Designing a nanobody against arabinose 5-phosphate isomerase KdsD

Target, KdsD from Gammaproteobacteria: MLLRVSDLMHQGDRLPRVASGSPLRDALLEITRQGLGFTCVVDPDDRLVGVYTDGDLRRTLDQHADLSGLKVDDVMTAPGKRISPDTLAAEAVRIMEDNRITALAVVDDEGHPVGALHMHDLLASGVI

Starting nanobody, numbered sequentially like the target: QVQLQESGGGLVQPGGSLRLSCAASGRTGIILLMSWFRQAPGKEREFVAVAAKGGERTFYADSVQGRFTVSRDDAKNTVYLQMNSLKPEDTAVYYCAIFAIPSPSTSKDYWGQGTQVTVSA

A model of the two together, with the target as the first chain:
């Protein structure tokens, strides 16, 4: 099948995002609310500056006994792996496998997040 | 399969207390977050409290800070919500949620069925 990322991605209200400088709790809430295992972190111009993933959360919990003073920026993956909405779904699978990640931020040519893609979306579509 | 079962809801007068429990069963793997959300009729589901793995790493919605305490027993895969000084605006269906890693390459959110809490004079 020759599906593109834009055919499968979560967008609009379903795009997980928090502002750079946000308290870590806001990222934890967004991960749970959107159910995609990660969130995008964006600057005031709505450009992607990083991601906070389930892997980052595991590391955060291993490294920090007290989370109350942490900002998402302190513990996120920056700059975060990103793809274009025009990317073929099969290529997105290769990127996830090569980087050992289960979710990807989708950005436009100006670096603005326009979507989120999870490995489960690829499985549901039949790409893999 | 993973199942979440909330309990402890009921009818209580303003100023009263309730303790909610939620036990996770099945192949959860490592449970990173255990959370409480609530939904009043006609409103969107809202965050109440979360306990990260280890139990002492907790966050609360502003509306419940100081009145509610979330805790978890990782040996039993159970999260609790102690609700004190209850107000009519706390009336809602309370949902348990977990963010877990059932296998090394997969993370997933699971939600319970909800338990009704009613605070009325």
């Amino acid at each position: 099948m020759l599906l593109r990322v834009s055919d499968l991605m979560h967008q609009g209200d379903r795009l997980p995002r928090v502002a750079s400088g946000s308290p870590l709790r806001d990222a934890l809430l967004e991960i749970t609310r959107q159910g995609l295992g990660f969130t995008c972190v964006v600057d005031p111009d709505d450009r992607l500056v990083g991601v906070y993933t389930d892997g980052d959360l595991r590391r955060t919990l291993d490294q920090h006994a007290d989370l109350s003073g942490l900002k998402v920026d302190d513990v996120m993956t920056a700059p975060g792996k990103r793809i274009s909405p025009d990317t073929l779904a099969a290529e997105a699978v290769r990127i996830m496998e090569d980087n050992r990640i289960t979710a990807l931020a989708v950005v436009d040519d100006e670096g603005h997040p326009v979507g989120a893609l999870h490995m489960h979306d690829l499985l549901a579509s039949g790409v893999i | 399969q993973v199942q979440l079962q909330e309990s402890g809801g009921g009818l209580v007068q303003p100023g009263g207390s309730l303790r909610l429990s939620c036990a996770a069963s099945g192949r959860t793997g490592i449970i990173l977050l255990m959370s409480w959300f609530r939904q009043a009729p006609g409103k969107e589901r809202e965050f109440v409290a979360v306990a990260a793995k280890g139990g002492e790493r907790t966050f609360y919605a502003d509306s419940v800070q100081g009145r509610f305490t979330v805790s978890r027993d990782d040996a039993k895969n159970t999260v609790y919500l102690q609700m004190n000084s209850l107000k009519p605006e706390d009336t809602a269906v309370y949902y348990c949620a977990i963010f877990a890693i059932p296998s090394p390459s997969t993370s997933k959110d699971y939600w319970g069925q909800g338990t009704q809490v009613t605070v009325s004079a």

All structures and binding effects here come from computation, not measurement.

1. What does Leu32→Glu + Leu33→Val + Pro104→Asp do? In the binder's CDR1, Leu32 rests against target Leu57 and Leu61, and Leu33 against target Leu28 and Leu57; CDR3's Pro104 has no lasting contact. The mutant is predicted to bind far worse, with no reliable pose. Putting charge and a shorter side chain against a leucine patch is a plausible cause.

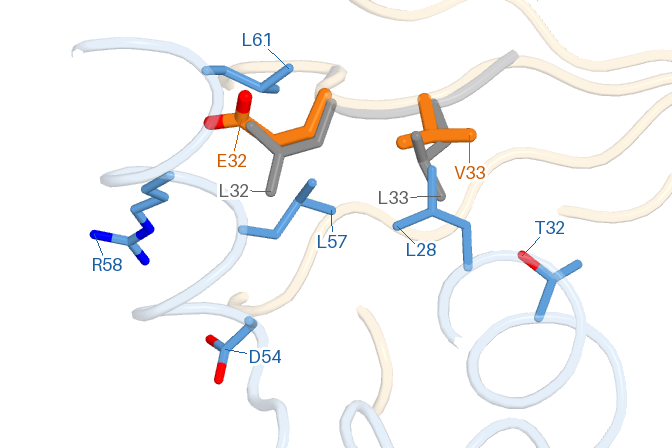
Leu32→Glu + Leu33→Val overlaid on the earlier pose near target Leu28, Leu57 and Leu61, with old side chains gray, new ones orange and target residues blue. These views use one predicted model apiece and draw its polar contacts as dashes; some don't hold up in repeat predictions, and the text doesn't count them.

2. What about Ser107→Ile + Asp109→Ser in CDR3? Ser107 hydrogen-bonds to target Asp54, while Asp109 grazes target Ile31, Thr32, Gly35 and Leu36. The pair is predicted to be neutral and is not kept. The binder docks differently, with Ile107 against target Arg25, Leu67 and Ser68, so this says little about the original pose.

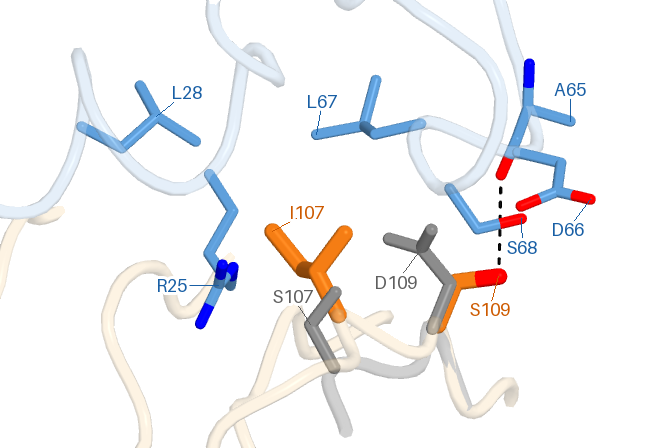
Ser107→Ile + Asp109→Ser near target Arg25, Leu67 and Ser68, with the old binder overlaid on the new pose.

3. How does Ile101→Pro + Thr106→Ser fare? These CDR3 residues only brush target Arg58 and His120, respectively. The mutations are expected to hurt badly, and no dependable pose emerges. Such faint contacts explain little, but proline may distort the loop.

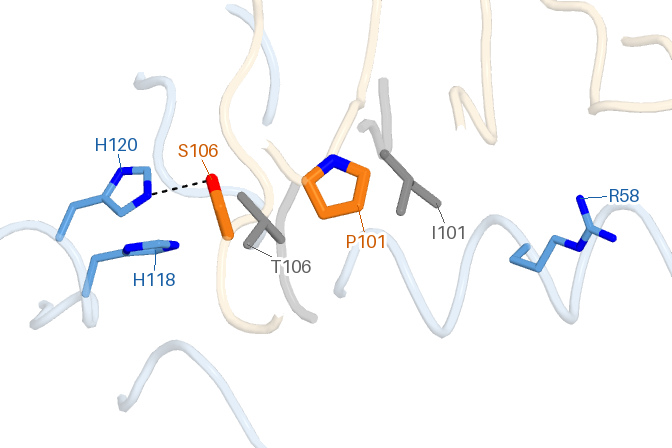
Ile101→Pro + Thr106→Ser near target Arg58, His118 and His120.

4. What happens with Ala97→Lys + Ser107→Lys? Ala97, at the base of CDR3, skims target Thr32, and Ser107 bonds to target Asp54. The prediction is strongly deleterious, without a credible pose. Although lysine could pair with aspartate, these long, charged side chains may not fit.

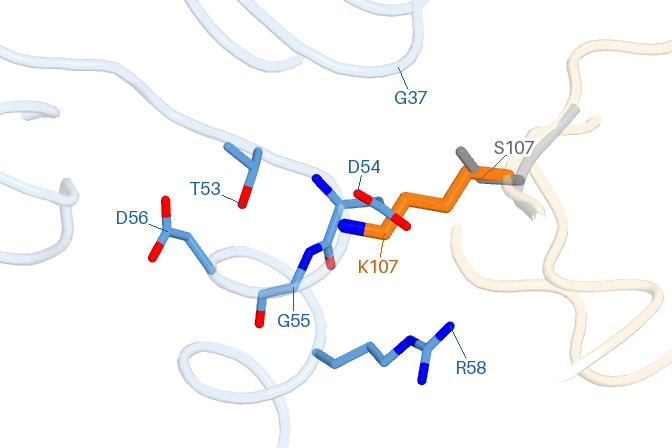
Ser107→Lys overlaid on the earlier pose near target Asp54, Asp56 and Arg58.

5. What comes of Arg57→Ser + Ile101→Tyr + Asp109→Ala? CDR2's Arg57 hydrogen-bonds to the backbone of target Leu61 and His64; Ile101 and Asp109 make only glancing contacts. This mutant is predicted to bind better and becomes the best design so far. Ser57 bonds to the backbone of target Leu67, Tyr101 bonds to target Asp54 and leans on Arg58, and Ala109 meets target Thr32. Binder Phe47 and Phe59 also gain contact with target Arg25 and Ser68, respectively. The fit seems closer, though no single mutation can take the credit.

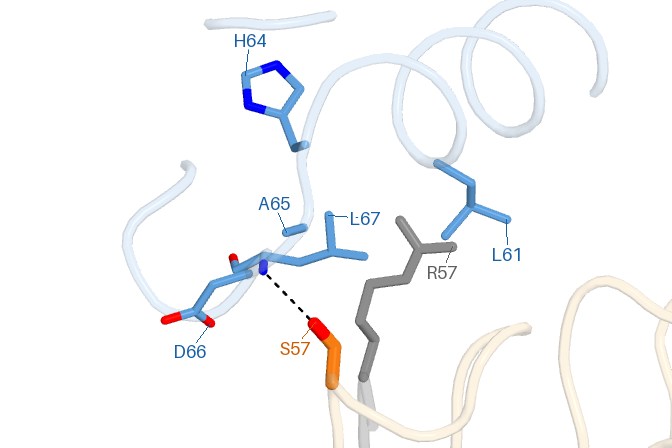
Arg57→Ser beside target Leu61, His64 and Leu67.

6. Next, what does Glu56→Met + Phe59→Gln + Phe99→Met do? In CDR2, Glu56 grazes target Ala65, and Phe59 covers target Arg25, Leu28, Leu67 and Ser68. CDR3's Phe99 lies against target Ile31, Gly37, Asp54 and Leu57. The mutant is predicted to bind much worse and finds no reliable pose, probably because it gives up two well-seated aromatic rings.

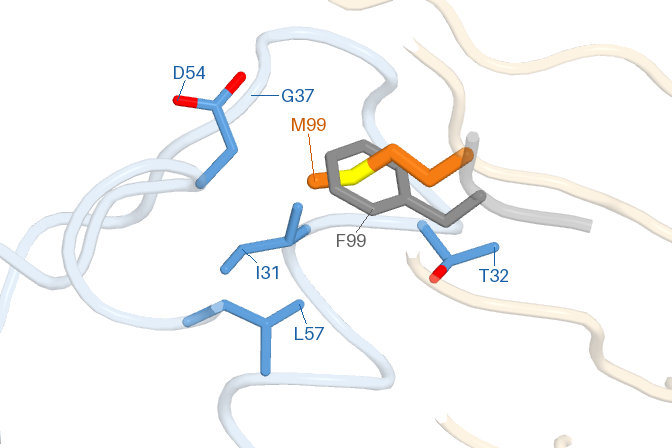
Phe99→Met near target Ile31, Gly37, Asp54 and Leu57.

7. How about Lys53→Pro + Ser57→Arg + Ser105→Glu? Binder Lys53 and Ser105 lightly touch target Leu61 and Thr102, respectively, and Ser57 holds the target's Leu67 backbone. The combination is expected to hurt greatly, leaving the pose uncertain. Arginine docked at this position in the starting design, so the proline or glutamate may share the blame.

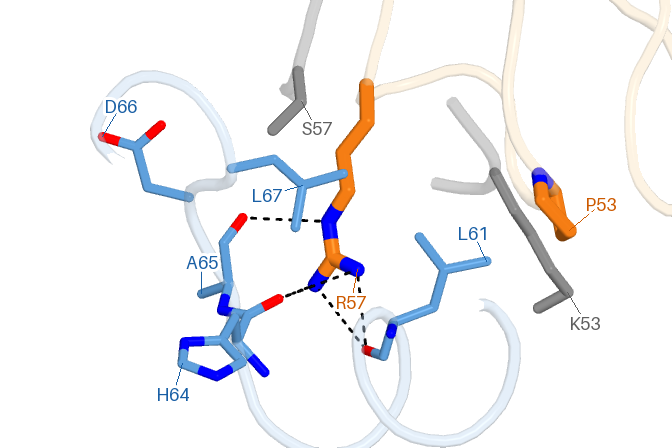
Lys53→Pro + Ser57→Arg near target Leu61, His64 and Leu67.

8. What does Leu33→Met do alone? Binder Leu33 sits against target Leu28 and Leu57. The swap is predicted to be highly deleterious. Methionine reaches the same leucines, so the contacts do not explain it; perhaps leucine's branched shape fits more snugly.

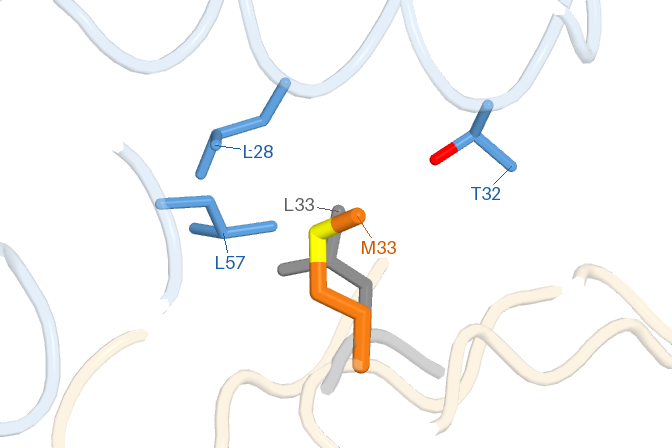
Leu33→Met beside target Leu28, Thr32 and Leu57.

9. And Ile30→Trp, in CDR1? Ile30 at most brushes target Arg58. The mutant is predicted to bind worse. Tryptophan finds no steady partner, and binder Leu32 loses touch with target Leu61, suggesting that the bulky ring disturbs the loop.

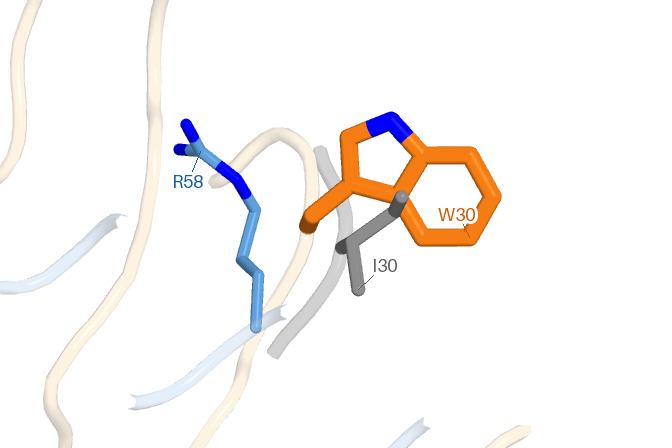
Ile30→Trp near target Arg58.

10. What follows from Leu33→Ile + Phe59→Leu? Both binder residues touch target Leu28, with Leu33 also reaching target Leu57 and Phe59 spanning target Arg25, Leu67 and Ser68. Predicted binding is far worse, with no trustworthy pose. Both replacements are hydrophobic, so shape probably matters at one or both positions.

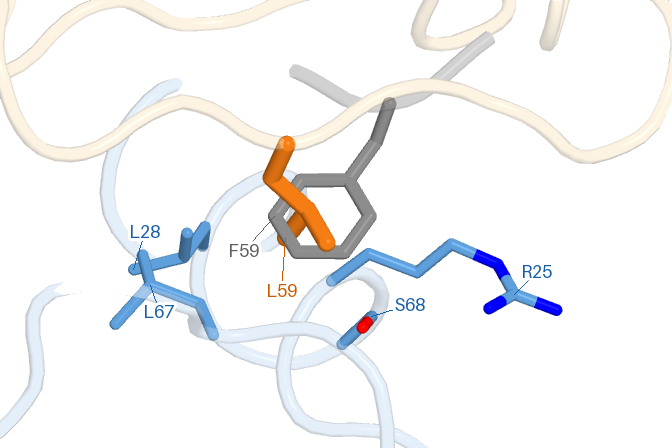
Phe59→Leu near target Arg25, Leu28, Leu67 and Ser68.

11. What is the effect of Ser57→Phe + Ala109→Asn? Binder Ser57 bonds to the target's Leu67 backbone, and Ala109 rests on target Thr32. The pair is expected to hurt severely, and the pose is unresolved. Phenylalanine cannot make serine's hydrogen bond, and either larger residue might crowd the interface.

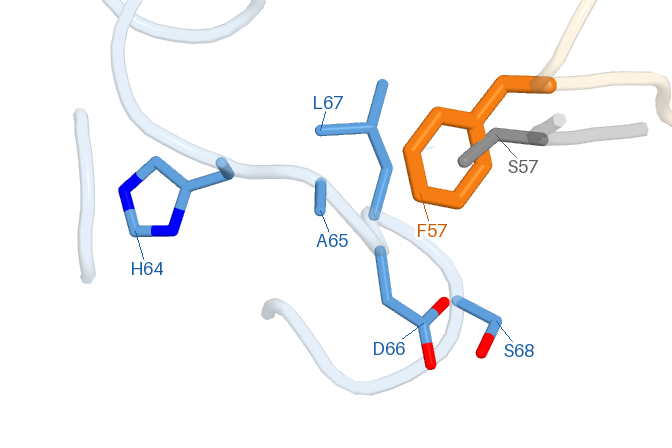
Ser57→Phe beside the target loop from His64 to Ser68.

12. How does Leu33→Ile + Ser57→Arg compare? Binder Leu33 touches target Leu28 and Leu57, while Ser57 engages target Leu67. This mutant is predicted to bind much worse. Arg57 regains its bonds to the backbone of target Leu61 and His64, and binder Val50 meets target Leu29. However, Ile33 misses target Leu57 and binder Phe47 leaves target Arg25, losses that may outweigh the gains.

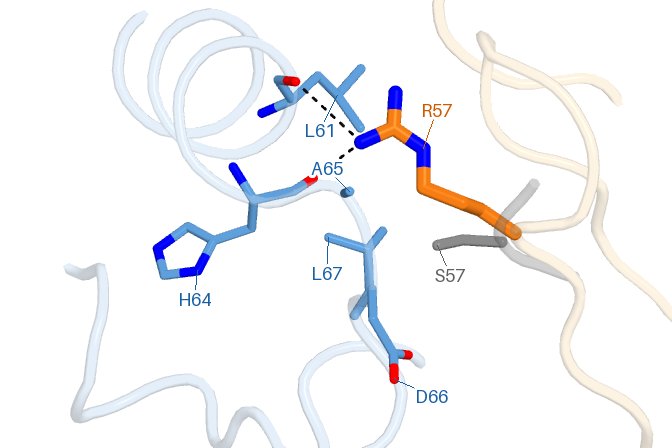
Ser57→Arg beside target Leu61, His64 and Leu67.

13. What about Ser57→Glu + Ser107→Gly? These binder serines hydrogen-bond to the target's Leu67 backbone and Asp54, respectively. The change is predicted to be strongly deleterious, with no convincing pose. Both bonds may be lost, and glycine may also loosen CDR3.

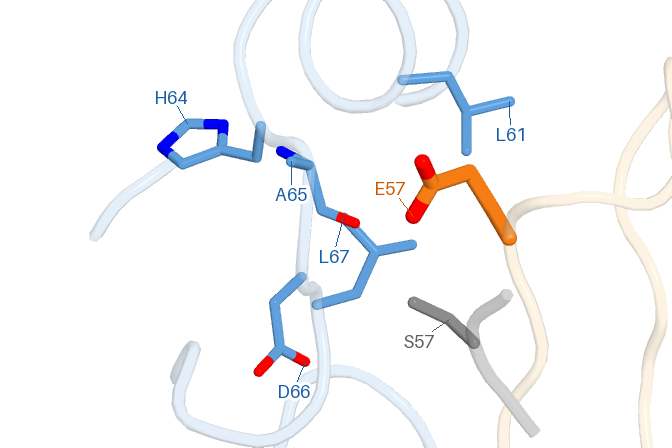
Ser57→Glu near target His64, Asp66 and Leu67.

14. Where does Ala52→Thr + Ala109→Ile lead? CDR2's Ala52 skims target Leu61 and Leu67, and Ala109 touches target Thr32. The mutant is predicted to bind about as well and is not kept. Thr52 now rests on target Leu61, and Ile109 on target Thr32 and Gly35. There seems to be room, but little reward for filling it.

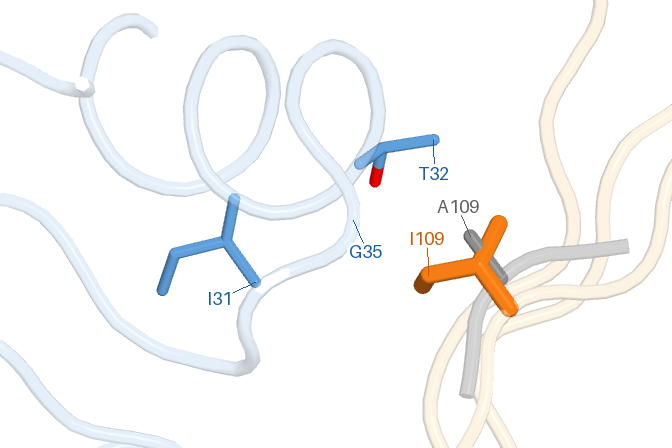
Ala109→Ile near target Ile31, Thr32 and Gly35.

15. What does Ala109→Ser do alone? The binder's alanine offers target Thr32 only a methyl group. The mutation is predicted to be beneficial and joins the best design so far. Serine's hydroxyl hydrogen-bonds to the Thr32 backbone, likely adding a polar anchor with little extra bulk.

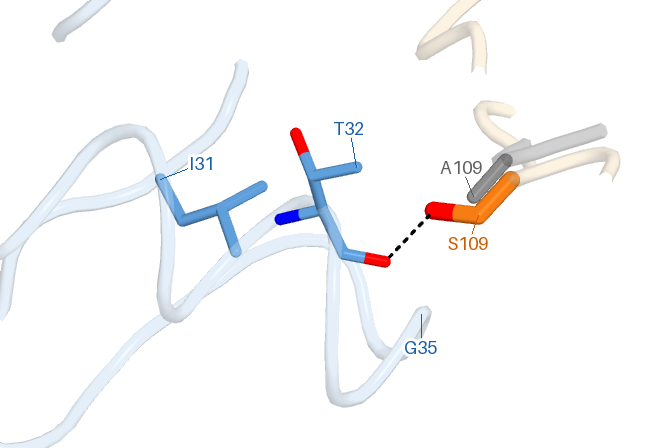
Ala109→Ser near target Ile31, Thr32 and Gly35.

16. What happens with Ile30→Asp + Pro102→Thr? Neither binder residue has a steady target contact in the best design so far. The pair is expected to help, and both are carried forward. Asp30 forms a salt bridge with target Arg58, while Thr102 still has no lasting partner. The bridge is the likelier cause, though threonine could affect CDR3's shape.

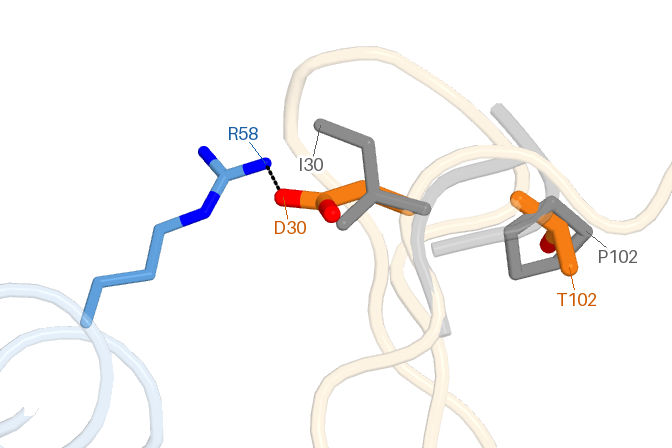
Ile30→Asp + Pro102→Thr, shown with target Arg58.

17. How does Phe99→Leu + Ser107→Val fare? Binder Phe99 contacts target Ile31, Gly37, Asp54 and Leu57, and Ser107 bonds to target Asp54. Predicted binding is far worse. Leu99 keeps only Ile31, and Val107 touches target Gly37 and Asp54 without a hydrogen bond. Binder Ser57 also loses target Leu67, and binder Phe59 loses target Leu28, suggesting that the nanobody shifts when its CDR3 grip weakens.

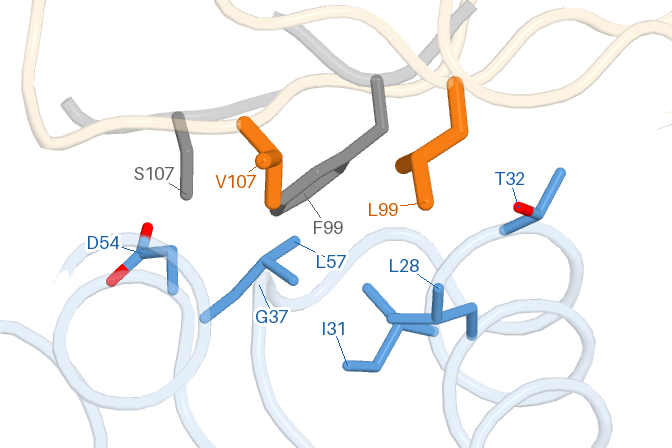
Phe99→Leu + Ser107→Val near target Ile31, Gly37, Asp54 and Leu57.

The best design overall is mutant 16, carrying Ile30→Asp + Arg57→Ser + Ile101→Tyr + Pro102→Thr + Asp109→Ser. It is predicted to bind far better than the starting nanobody, with a confidently modelled interface.

Final sequence: QVQLQESGGGLVQPGGSLRLSCAASGRTGDILLMSWFRQAPGKEREFVAVAAKGGESTFYADSVQGRFTVSRDDAKNTVYLQMNSLKPEDTAVYYCAIFAYTSPSTSKSYWGQGTQVTVSA

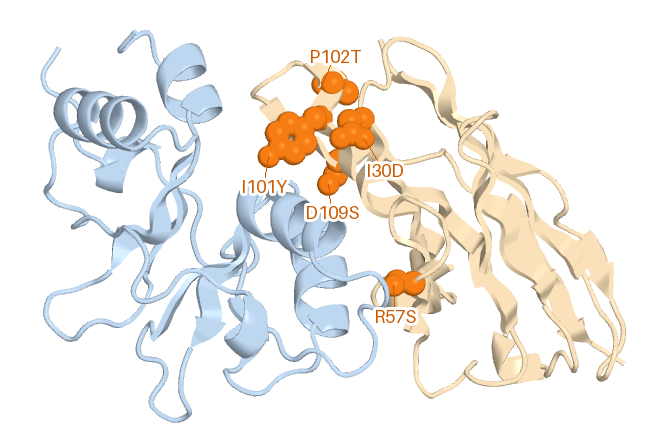
The final complex, with the target pale blue, the binder pale orange and side chains that differ from the start as orange spheres.

Against this target, the predictions favor a closely fitted hydrophobic core. Binder Leu32, Leu33, Phe59 and Phe99 cover target Leu28, Ile31, Leu57, Leu61 and Leu67. Framework Phe47 meets target Arg25 and Leu29, while framework Phe37 and Trp111 meet target Thr32.

Around that core, they favor well-placed polar groups. Binder Ser57 and Ser109 bond to the backbone of target Leu67 and Thr32, respectively, and binder Tyr101 and Ser107 both bond to target Asp54. Acidic side chains suit the target's arginines: binder Asp30 pairs with Arg58, and binder Asp62 with Arg25, which also bonds to the backbone of binder Tyr60.

The predictions argue against replacing binder Leu33, even with methionine, and against tryptophan at binder position 30. Mutants that replace binder Phe59, Phe99 or Ser57, or put proline at binder position 53 or 101, are also predicted to bind far worse, although each carries other mutations that may contribute.